User: How does this starting nanobody sit on its target, a bacterial AlpA family phage regulatory protein?

Target: MSELRLYRLADIIGDKKQGIKPIIPVGRSSWYRGVQDGRYPKPVMLTKATPAWRSDEIDALIEKVSQESAAQR

Starting nanobody: QVQLVESGGGLVQVGGSLRLSCVVSGSDVSLNFIGWYRQAPGKRREMVADILAEDIIFYAGSVKGRFTISRDNAKKTSYLQMNNVKPEDTGVYYCRLLFGDDYWGQGTQVTVSS

Modelled complex:
């Protein structure tokens, strides 16, 4: 069975300094704008200052974007 | 557990300024994810300004350039500086912690008069 993970921001958008390849290649401000306006999932808070995102919700976001692109072809 | 208390509302003339405060009480709270919302009579609450991480701030288009959100982590306080106020800024202003449980303050009334 697939395990649910929690991603930190760098796991999602990547970090060239740390060698982390992006899953969703957008900038930090663009990511948070999408979260604020509902295009991207809201985080869970690991601590009062530490957001993380459920991997199942990130997977669903990738699927949604893939389906929208396919429908436009 | 977590409480938010807004203050600083009142009557202000068009073109004037007002500073709202939101004191957050509770252990280990972070102001890196806090926002200000407002509600005019008969309308839904709308976002005014959000802090989304330490250095990312969003404003509603109607207040951009006139309002400034800030915070003082030592005092556990967020501020909303309202400059050049307009009649459409009238309403009840609320602060809230973003993401997670639905923590809101009681609101503070701002009334802009001509």
């Amino acid at each position: 069975m697939s395990e649910l993970r929690l991603y930190r921001l760098a796991d999602i958008i990547g970090d060239k300094k740390q060698g982390i390849k992006p899953i969703i290649p957008v900038g930090r401000s663009s990511w948070y704008r999408g979260v604020q306006d509902g295009r991207y999932p809201k985080p869970v808070m690991l601590t009062k200052a530490t957001p993380a995102w459920r991997s199942d919700e990130i997977d669903a976001l990738i699927e949604k974007v893939s389906q929208e692109s396919a429908a436009q072809r | 557990q977590v409480q938010l208390v807004e203050s600083g509302g009142g009557l202000v003339q068009v073109g004037g300024s007002l500073r709202l405060s939101c004191v957050v009480s509770g252990s280990d709270v972070s102001l890196n994810f806090i926002g200000w919302y407002r509600q005019a009579p008969g309308k839904r609450r709308e976002m005014v300004a959000d802090i989304l991480a330490e250095d990312i701030i969003f404003y509603a288009g109607s207040v951009k350039g006139r309002f400034t959100i800030s915070r003082d982590n030592a005092k556990k306080t967020s501020y909303l500086q309202m400059n050049n106020v307009k009649p459409e800024d009238t309403g009840v202003y609320y602060c809230r912690l973003l993401f997670g449980d639905d923590y809101w303050g009681q609101g503070t009334q701002v009334t802009v008069s001509s």

Reply: All three binding loops take part. With each chain numbered sequentially, Ser30 in CDR1 lies against target Lys48 and Ala49, and Phe33 against target Tyr32, Met45 and Pro51. In CDR2, Leu52, Ala53, Ile56 and Phe58 cover a helical stretch bearing target Arg28, Tyr32, Arg33 and Gln36, while binder Asp55 forms a salt bridge with that Arg28. Phe99 in CDR3 meets target Val35, Lys42, Pro43 and Met45.

The structures and effects all come from computer prediction, with nothing measured in a lab.

User: Each round changes the running best, initially this design. What does Ser30Arg do?

Reply: The serine rests against target Lys48 and Ala49. The substitution is predicted to be damaging, so the starting design stays. No reliable pose emerges, though a long, positive side chain may sit poorly beside the target's lysine.

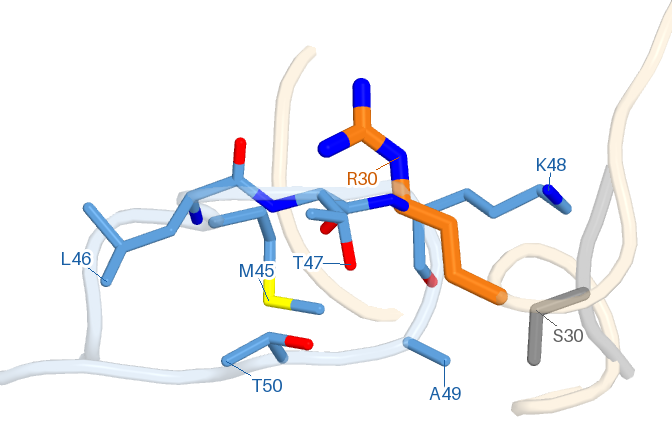
Ser30Arg is overlaid on the earlier pose, with the old side chain gray, the new one orange and target residues, including Lys48 and Ala49, blue. Only one of the repeated predictions is pictured each time, with dashes for its possible hydrogen bonds; only those that persist from model to model count as bonds in the text.

User: What about Ser30Trp/Ala53Asp?

Reply: That serine changes along with an alanine touching target Tyr32. The pair is predicted to be advantageous and becomes the running best. Asp53 keeps the Tyr32 contact and adds a salt bridge and a backbone hydrogen bond with target Arg28. Trp30 only grazes target Lys48, and binder Phe99 loses target Lys42. Charge pairing is a plausible reason, but this round cannot separate the substitutions.

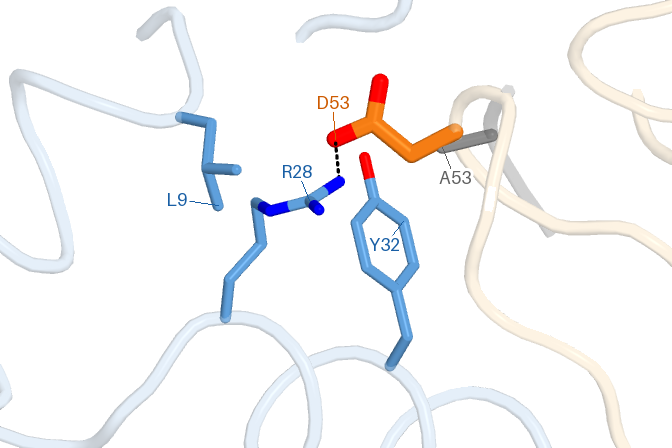
Ala53Asp is shown with target Leu9, Arg28 and Tyr32.

User: And Gly100Leu?

Reply: This CDR3 glycine hardly reaches target Met45. Leucine is predicted to be advantageous and is carried forward. It lies against target Met45 and Lys48, probably filling empty space beside the methionine and the hydrocarbon part of the lysine.

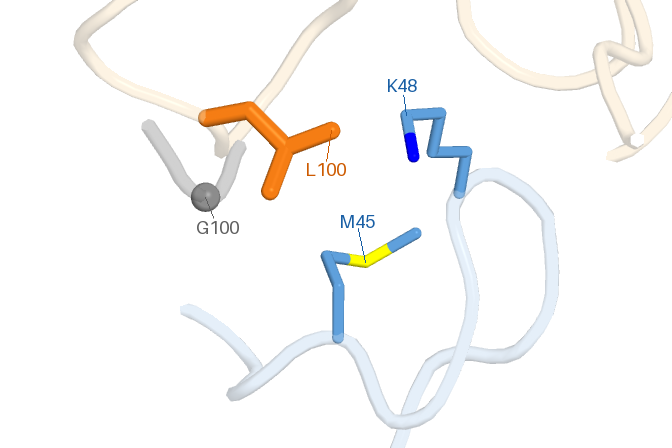
Gly100Leu is shown with target Met45 and Lys48.

User: How does Phe99Asn fare?

Reply: The ring currently contacts target Val35, Pro43 and Met45. Asparagine is predicted to be strongly damaging. It retains only Pro43, and other contacts shift, including a new hydrogen bond from binder Asn32 to the backbone of target Ala49. A small polar amide probably cannot cover this nonpolar patch.

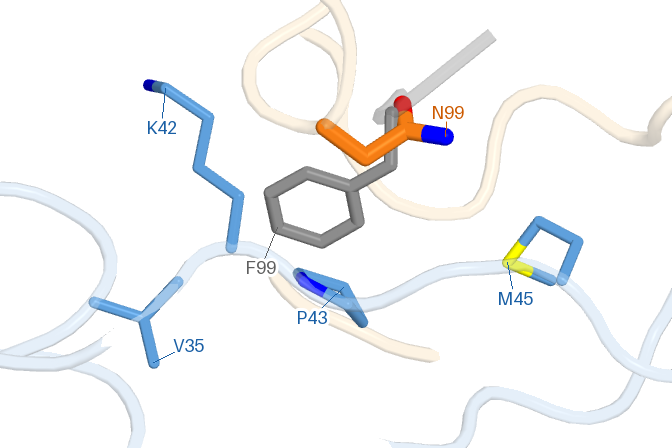
Phe99Asn appears beside target Val35, Lys42, Pro43 and Met45.

User: What happens with Asp53Ser?

Reply: The aspartate has its salt bridge and backbone hydrogen bond with target Arg28 and touches target Tyr32. Serine is predicted to be severely damaging, and the binder cannot be placed with confidence. This lone substitution shows that Asp53 matters in the running best, most likely because its negative charge complements the arginine.

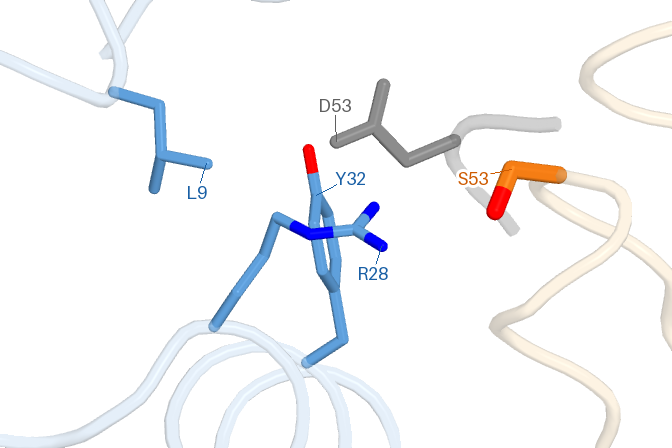
Asp53Ser is overlaid on the earlier pose near target Leu9, Arg28 and Tyr32.

User: What about Phe33Tyr/Ile56Val?

Reply: Phe33 sits among target Tyr32, Met45, Ala49 and Pro51, and Ile56 against target Arg28 and Tyr32. Together the changes are predicted to be damaging. Tyr33 keeps its neighbours and adds a hydrogen bond to target Tyr32, while Val56 trades target Arg28 for Ser29. Burying a hydroxyl or shortening the isoleucine could be the cost. Either way, an added hydrogen bond does not guarantee a gain.

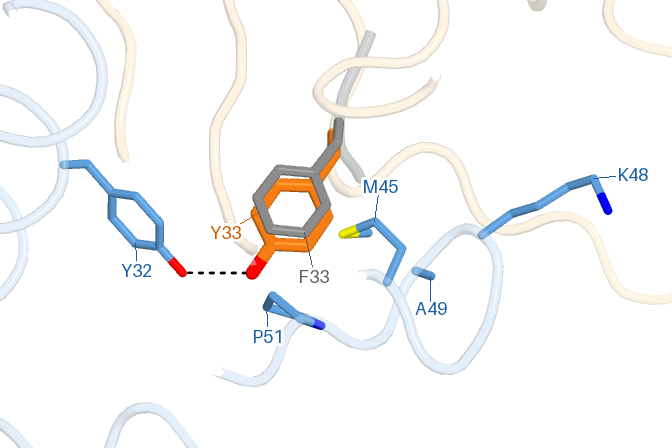
Phe33Tyr is shown among target Tyr32, Met45, Ala49 and Pro51.

User: And Asp53Ser/Ile56Leu?

Reply: Both original residues contact target Arg28 and Tyr32. This combination is predicted to be strongly damaging, with no dependable pose. The serine has a similar effect alone, so little can be learned about the leucine.

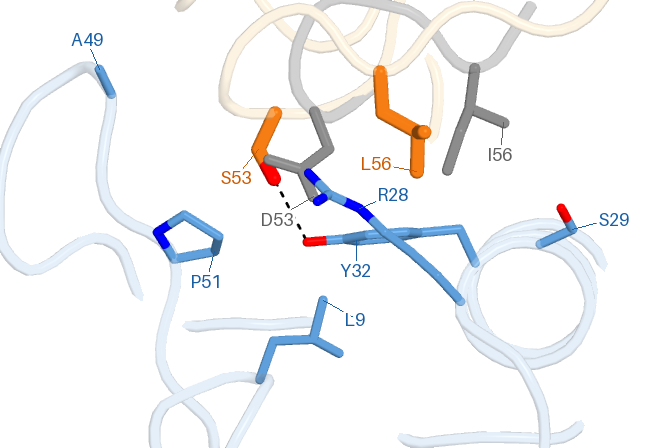
Asp53Ser/Ile56Leu appears with target Arg28, Ser29 and Tyr32.

User: What does Ile56Gly/Phe99Tyr do?

Reply: Ile56 leans on target Arg28 and Tyr32, and Phe99 on target Val35, Pro43 and Met45. Changing both is predicted to be severely damaging and leaves the placement uncertain. Glycine removes a hydrophobic side chain, while tyrosine brings a hydroxyl to a nonpolar patch, and either might be responsible.

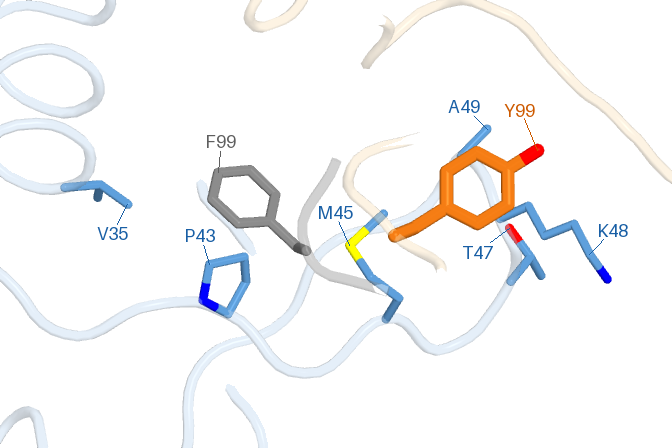
Phe99Tyr is overlaid on the earlier pose near target Val35, Pro43 and Met45.

User: How about Leu52Tyr?

Reply: In the running best, this leucine touches target Tyr32. Tyrosine is predicted to be tolerated, with essentially no change, so leucine stays. The new ring reaches target Gln36 as well, and binder Phe99 regains target Lys42, but binder Phe33 loses target Met45. These shifts may offset each other.

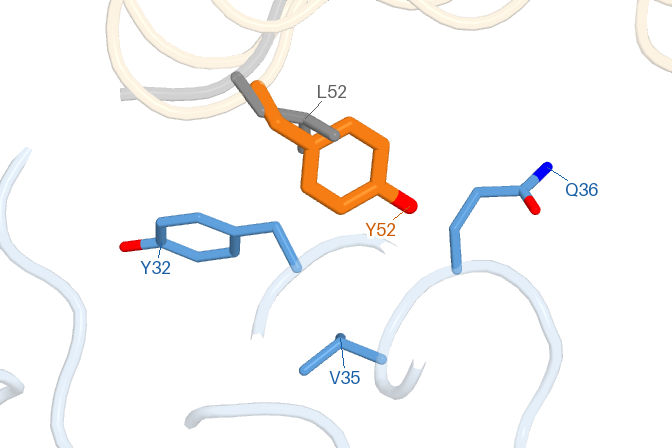
Leu52Tyr is shown with target Tyr32, Val35 and Gln36.

User: What comes of Asp53Ala/Phe99Tyr?

Reply: The aspartate pairs with target Arg28, and the phenylalanine covers target Val35, Pro43 and Met45. The round is predicted to be strongly damaging and gives no trustworthy pose. Losing the salt bridge is a likely contributor, although the starting design does dock with alanine here, so the tyrosine may share the blame.

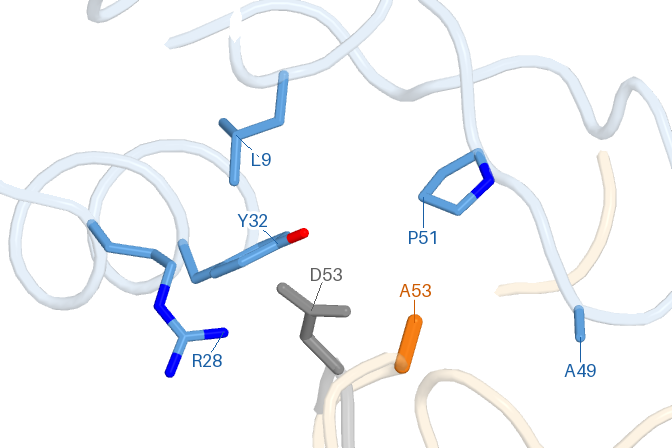
Asp53Ala appears with target Leu9, Arg28 and Tyr32.

User: And Asn32Tyr in the binder's CDR1?

Reply: The asparagine rests on target Ala49. Its replacement is predicted to be tolerated, making no real difference, and is not kept. The ring also meets Ala49, while binder Trp30 loses that contact and binder Tyr103 gains a hydrogen bond to target Lys48. The extra bulk seems to find no new surface.

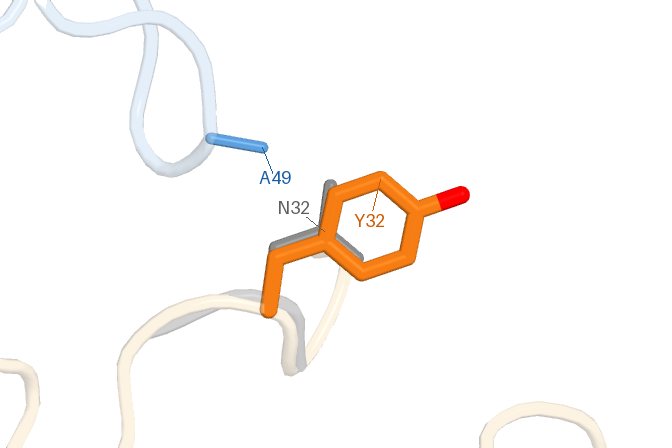
Asn32Tyr is shown beside target Ala49.

User: What about Leu100Phe?

Reply: The leucine contacts target Met45 and Lys48. Phenylalanine is predicted to be tolerated, about level with the running best, which keeps leucine. The ring has the same partners, suggesting that either hydrophobic side chain fills this space adequately.

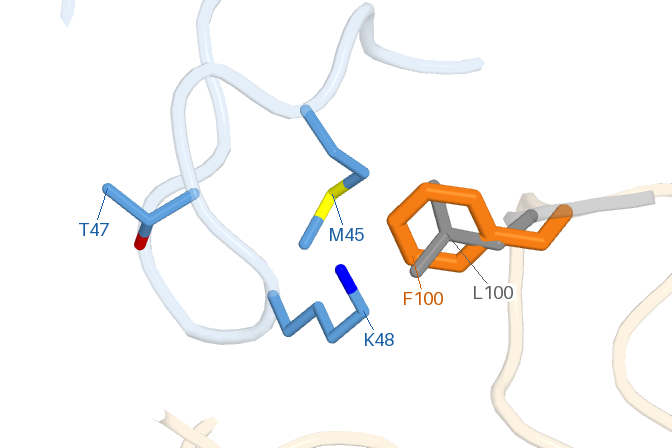
Leu100Phe appears with target Met45, Thr47 and Lys48.

User: How does Asp53Phe/Leu100Met fare?

Reply: Asp53 engages target Arg28 and Tyr32, and Leu100 target Met45 and Lys48. Replacing them is predicted to be severely damaging, and no clear binding arrangement results. Removing the negative charge could account for this, as with serine, but methionine's own effect is unknown.

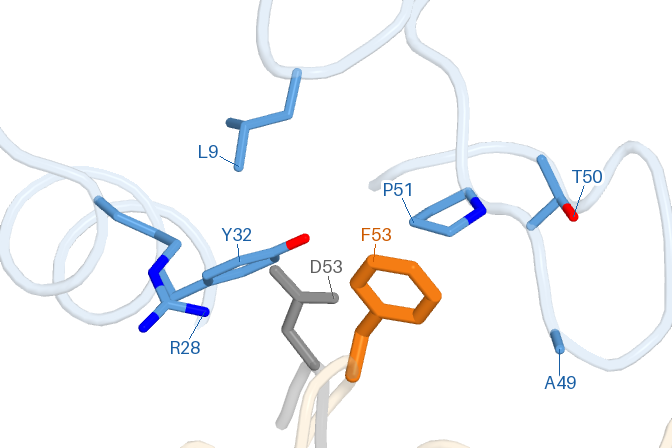
Asp53Phe is shown near target Leu9, Arg28 and Tyr32.

User: What does Phe58Leu do?

Reply: This CDR2 ring lies across target Tyr32, Arg33 and Gln36. Leucine is predicted to be advantageous and joins the running best. It keeps Arg33 and Gln36, while binder Leu52 and Phe99 both gain contact with that glutamine. The smaller side chain may let its neighbours settle against the helix.

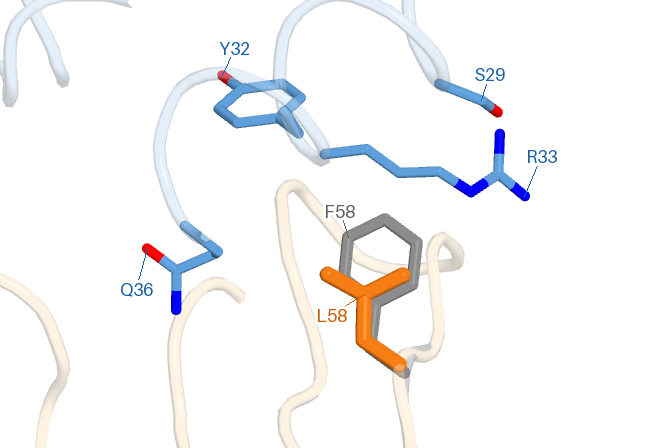
Phe58Leu appears with target Ser29, Tyr32, Arg33 and Gln36.

User: And Asp53Gly/Phe99Tyr?

Reply: Asp53 still pairs with target Arg28, and Phe99 now spans target Val35, Gln36, Lys42, Pro43 and Met45. These substitutions are predicted to be strongly damaging, without a reliable pose. The lost charge is again a suspect, and tyrosine cannot be judged apart from its partner.

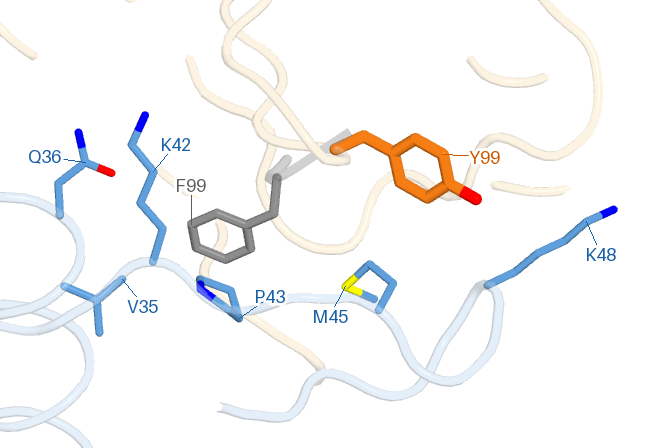
Phe99Tyr is shown among target Val35, Gln36, Lys42, Pro43 and Met45.

User: What about Phe99Met?

Reply: The ring covers that same patch around target Val35, Pro43 and Met45. Methionine is predicted to be severely damaging, leaving the pose unresolved. Hydrophobicity alone therefore seems insufficient, and the site probably favors a flat, rigid ring over a flexible chain.

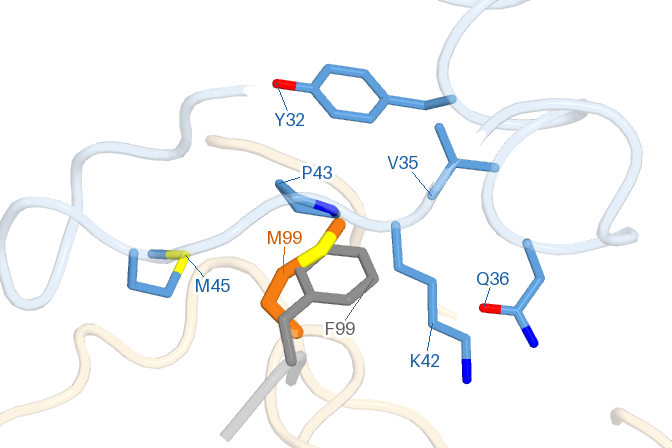
Phe99Met appears among target Val35, Gln36, Lys42, Pro43 and Met45.

User: What happens with Asn32Ile/Leu52Ile?

Reply: Binder Asn32 touches target Ala49, and Leu52 touches target Tyr32 and Gln36. The pair is predicted to be strongly damaging. Ile32 keeps Ala49, and Ile52 keeps Tyr32 but loses Gln36. That small change does not explain so large an effect, and neither substitution can be singled out.

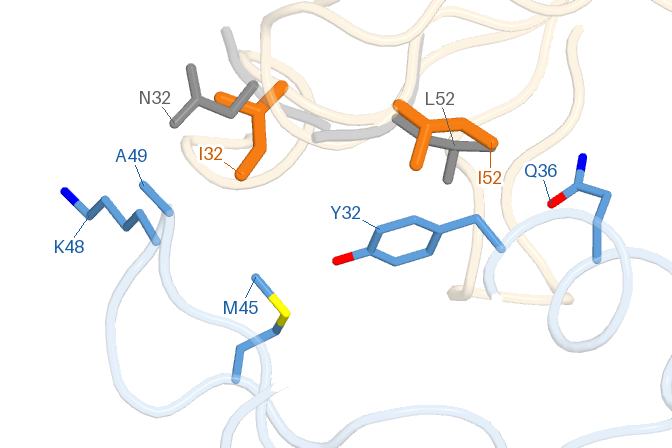
Asn32Ile/Leu52Ile is shown with target Tyr32, Gln36 and Ala49.

User: How about Val29Asp?

Reply: This CDR1 valine just brushes target Lys48. Aspartate is predicted to be advantageous and is kept. It rests on target Ala49, while binder Trp30 settles against Lys48 and binder Tyr103 hydrogen bonds to that lysine. Binder Val2 and Asn32 lose their contacts with Lys48 and Ala49, respectively. A negative charge may suit the lysine's surroundings, though no salt bridge appears.

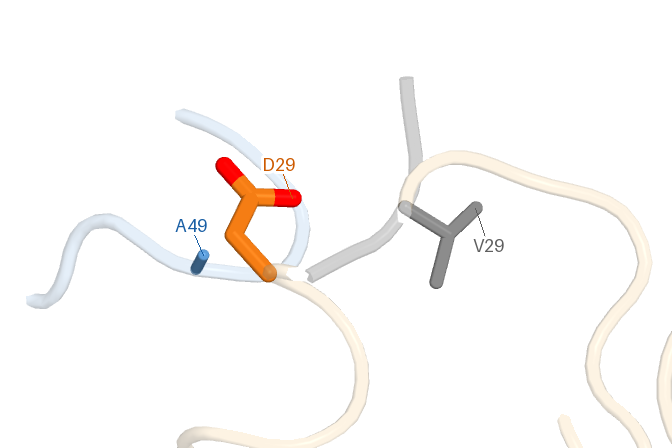
Val29Asp is shown beside target Ala49, with the earlier binder overlaid on the variant's pose.

User: And Phe99Glu?

Reply: The phenylalanine contacts target Val35, Gln36, Lys42, Pro43 and Met45. Glutamate is predicted to be severely damaging and yields no credible pose. Despite the nearby lysine, a charged group is probably a poor match for this largely nonpolar surface.

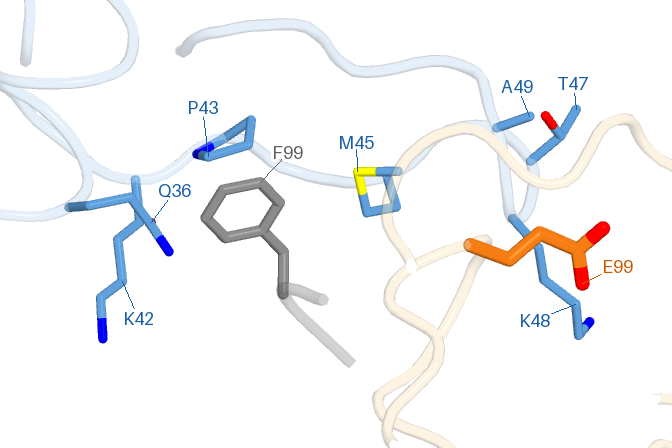
Phe99Glu is overlaid on the earlier pose near target Gln36, Lys42, Pro43 and Met45.

User: Which design comes out best overall?

Reply: It carries Val29Asp/Ser30Trp/Ala53Asp/Phe58Leu/Gly100Leu. It is predicted to be far better than the start, and its interface is modelled with confidence.

Its sequence is: QVQLVESGGGLVQVGGSLRLSCVVSGSDDWLNFIGWYRQAPGKRREMVADILDEDIILYAGSVKGRFTISRDNAKKTSYLQMNNVKPEDTGVYYCRLLFLDDYWGQGTQVTVSS

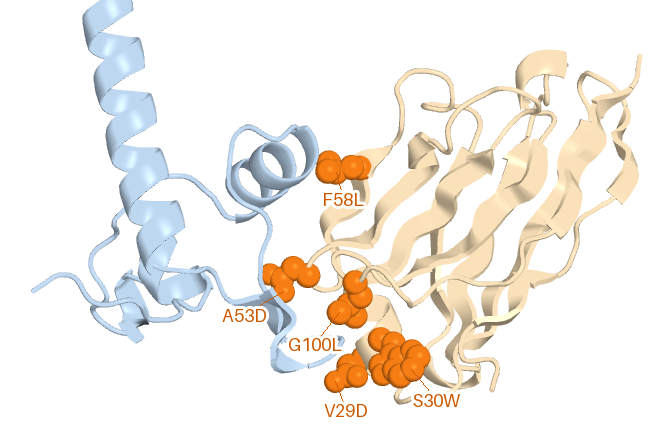
The whole final complex shows the target in pale blue, the binder in pale orange and the side chains that differ from the start as orange spheres.

User: What does this target want from a binder?

Reply: The predictions favor an aspartate at binder position 53, joining Asp55 against target Arg28, and a phenylalanine at 99 over target Val35, Pro43 and Met45. Binder Phe33, Leu52 and Ile56 supply nonpolar packing around target Tyr32.

Around that core, they favor leucine or phenylalanine at binder position 100, leucine over phenylalanine at 58, and aspartate over valine at 29, beside the target's Lys48 loop. Binder Trp30 fits there too, though its own contribution is never isolated. Tyrosine is tolerated at binder position 32 or 52 without benefit.

They disfavor giving up binder Asp53, placing asparagine, methionine or glutamate at 99, and putting arginine at 30. Tyrosine at 99 appears only in damaging combinations, so it remains suspect but unproven. The pairs Phe33Tyr/Ile56Val and Asn32Ile/Leu52Ile are also best avoided on these predictions.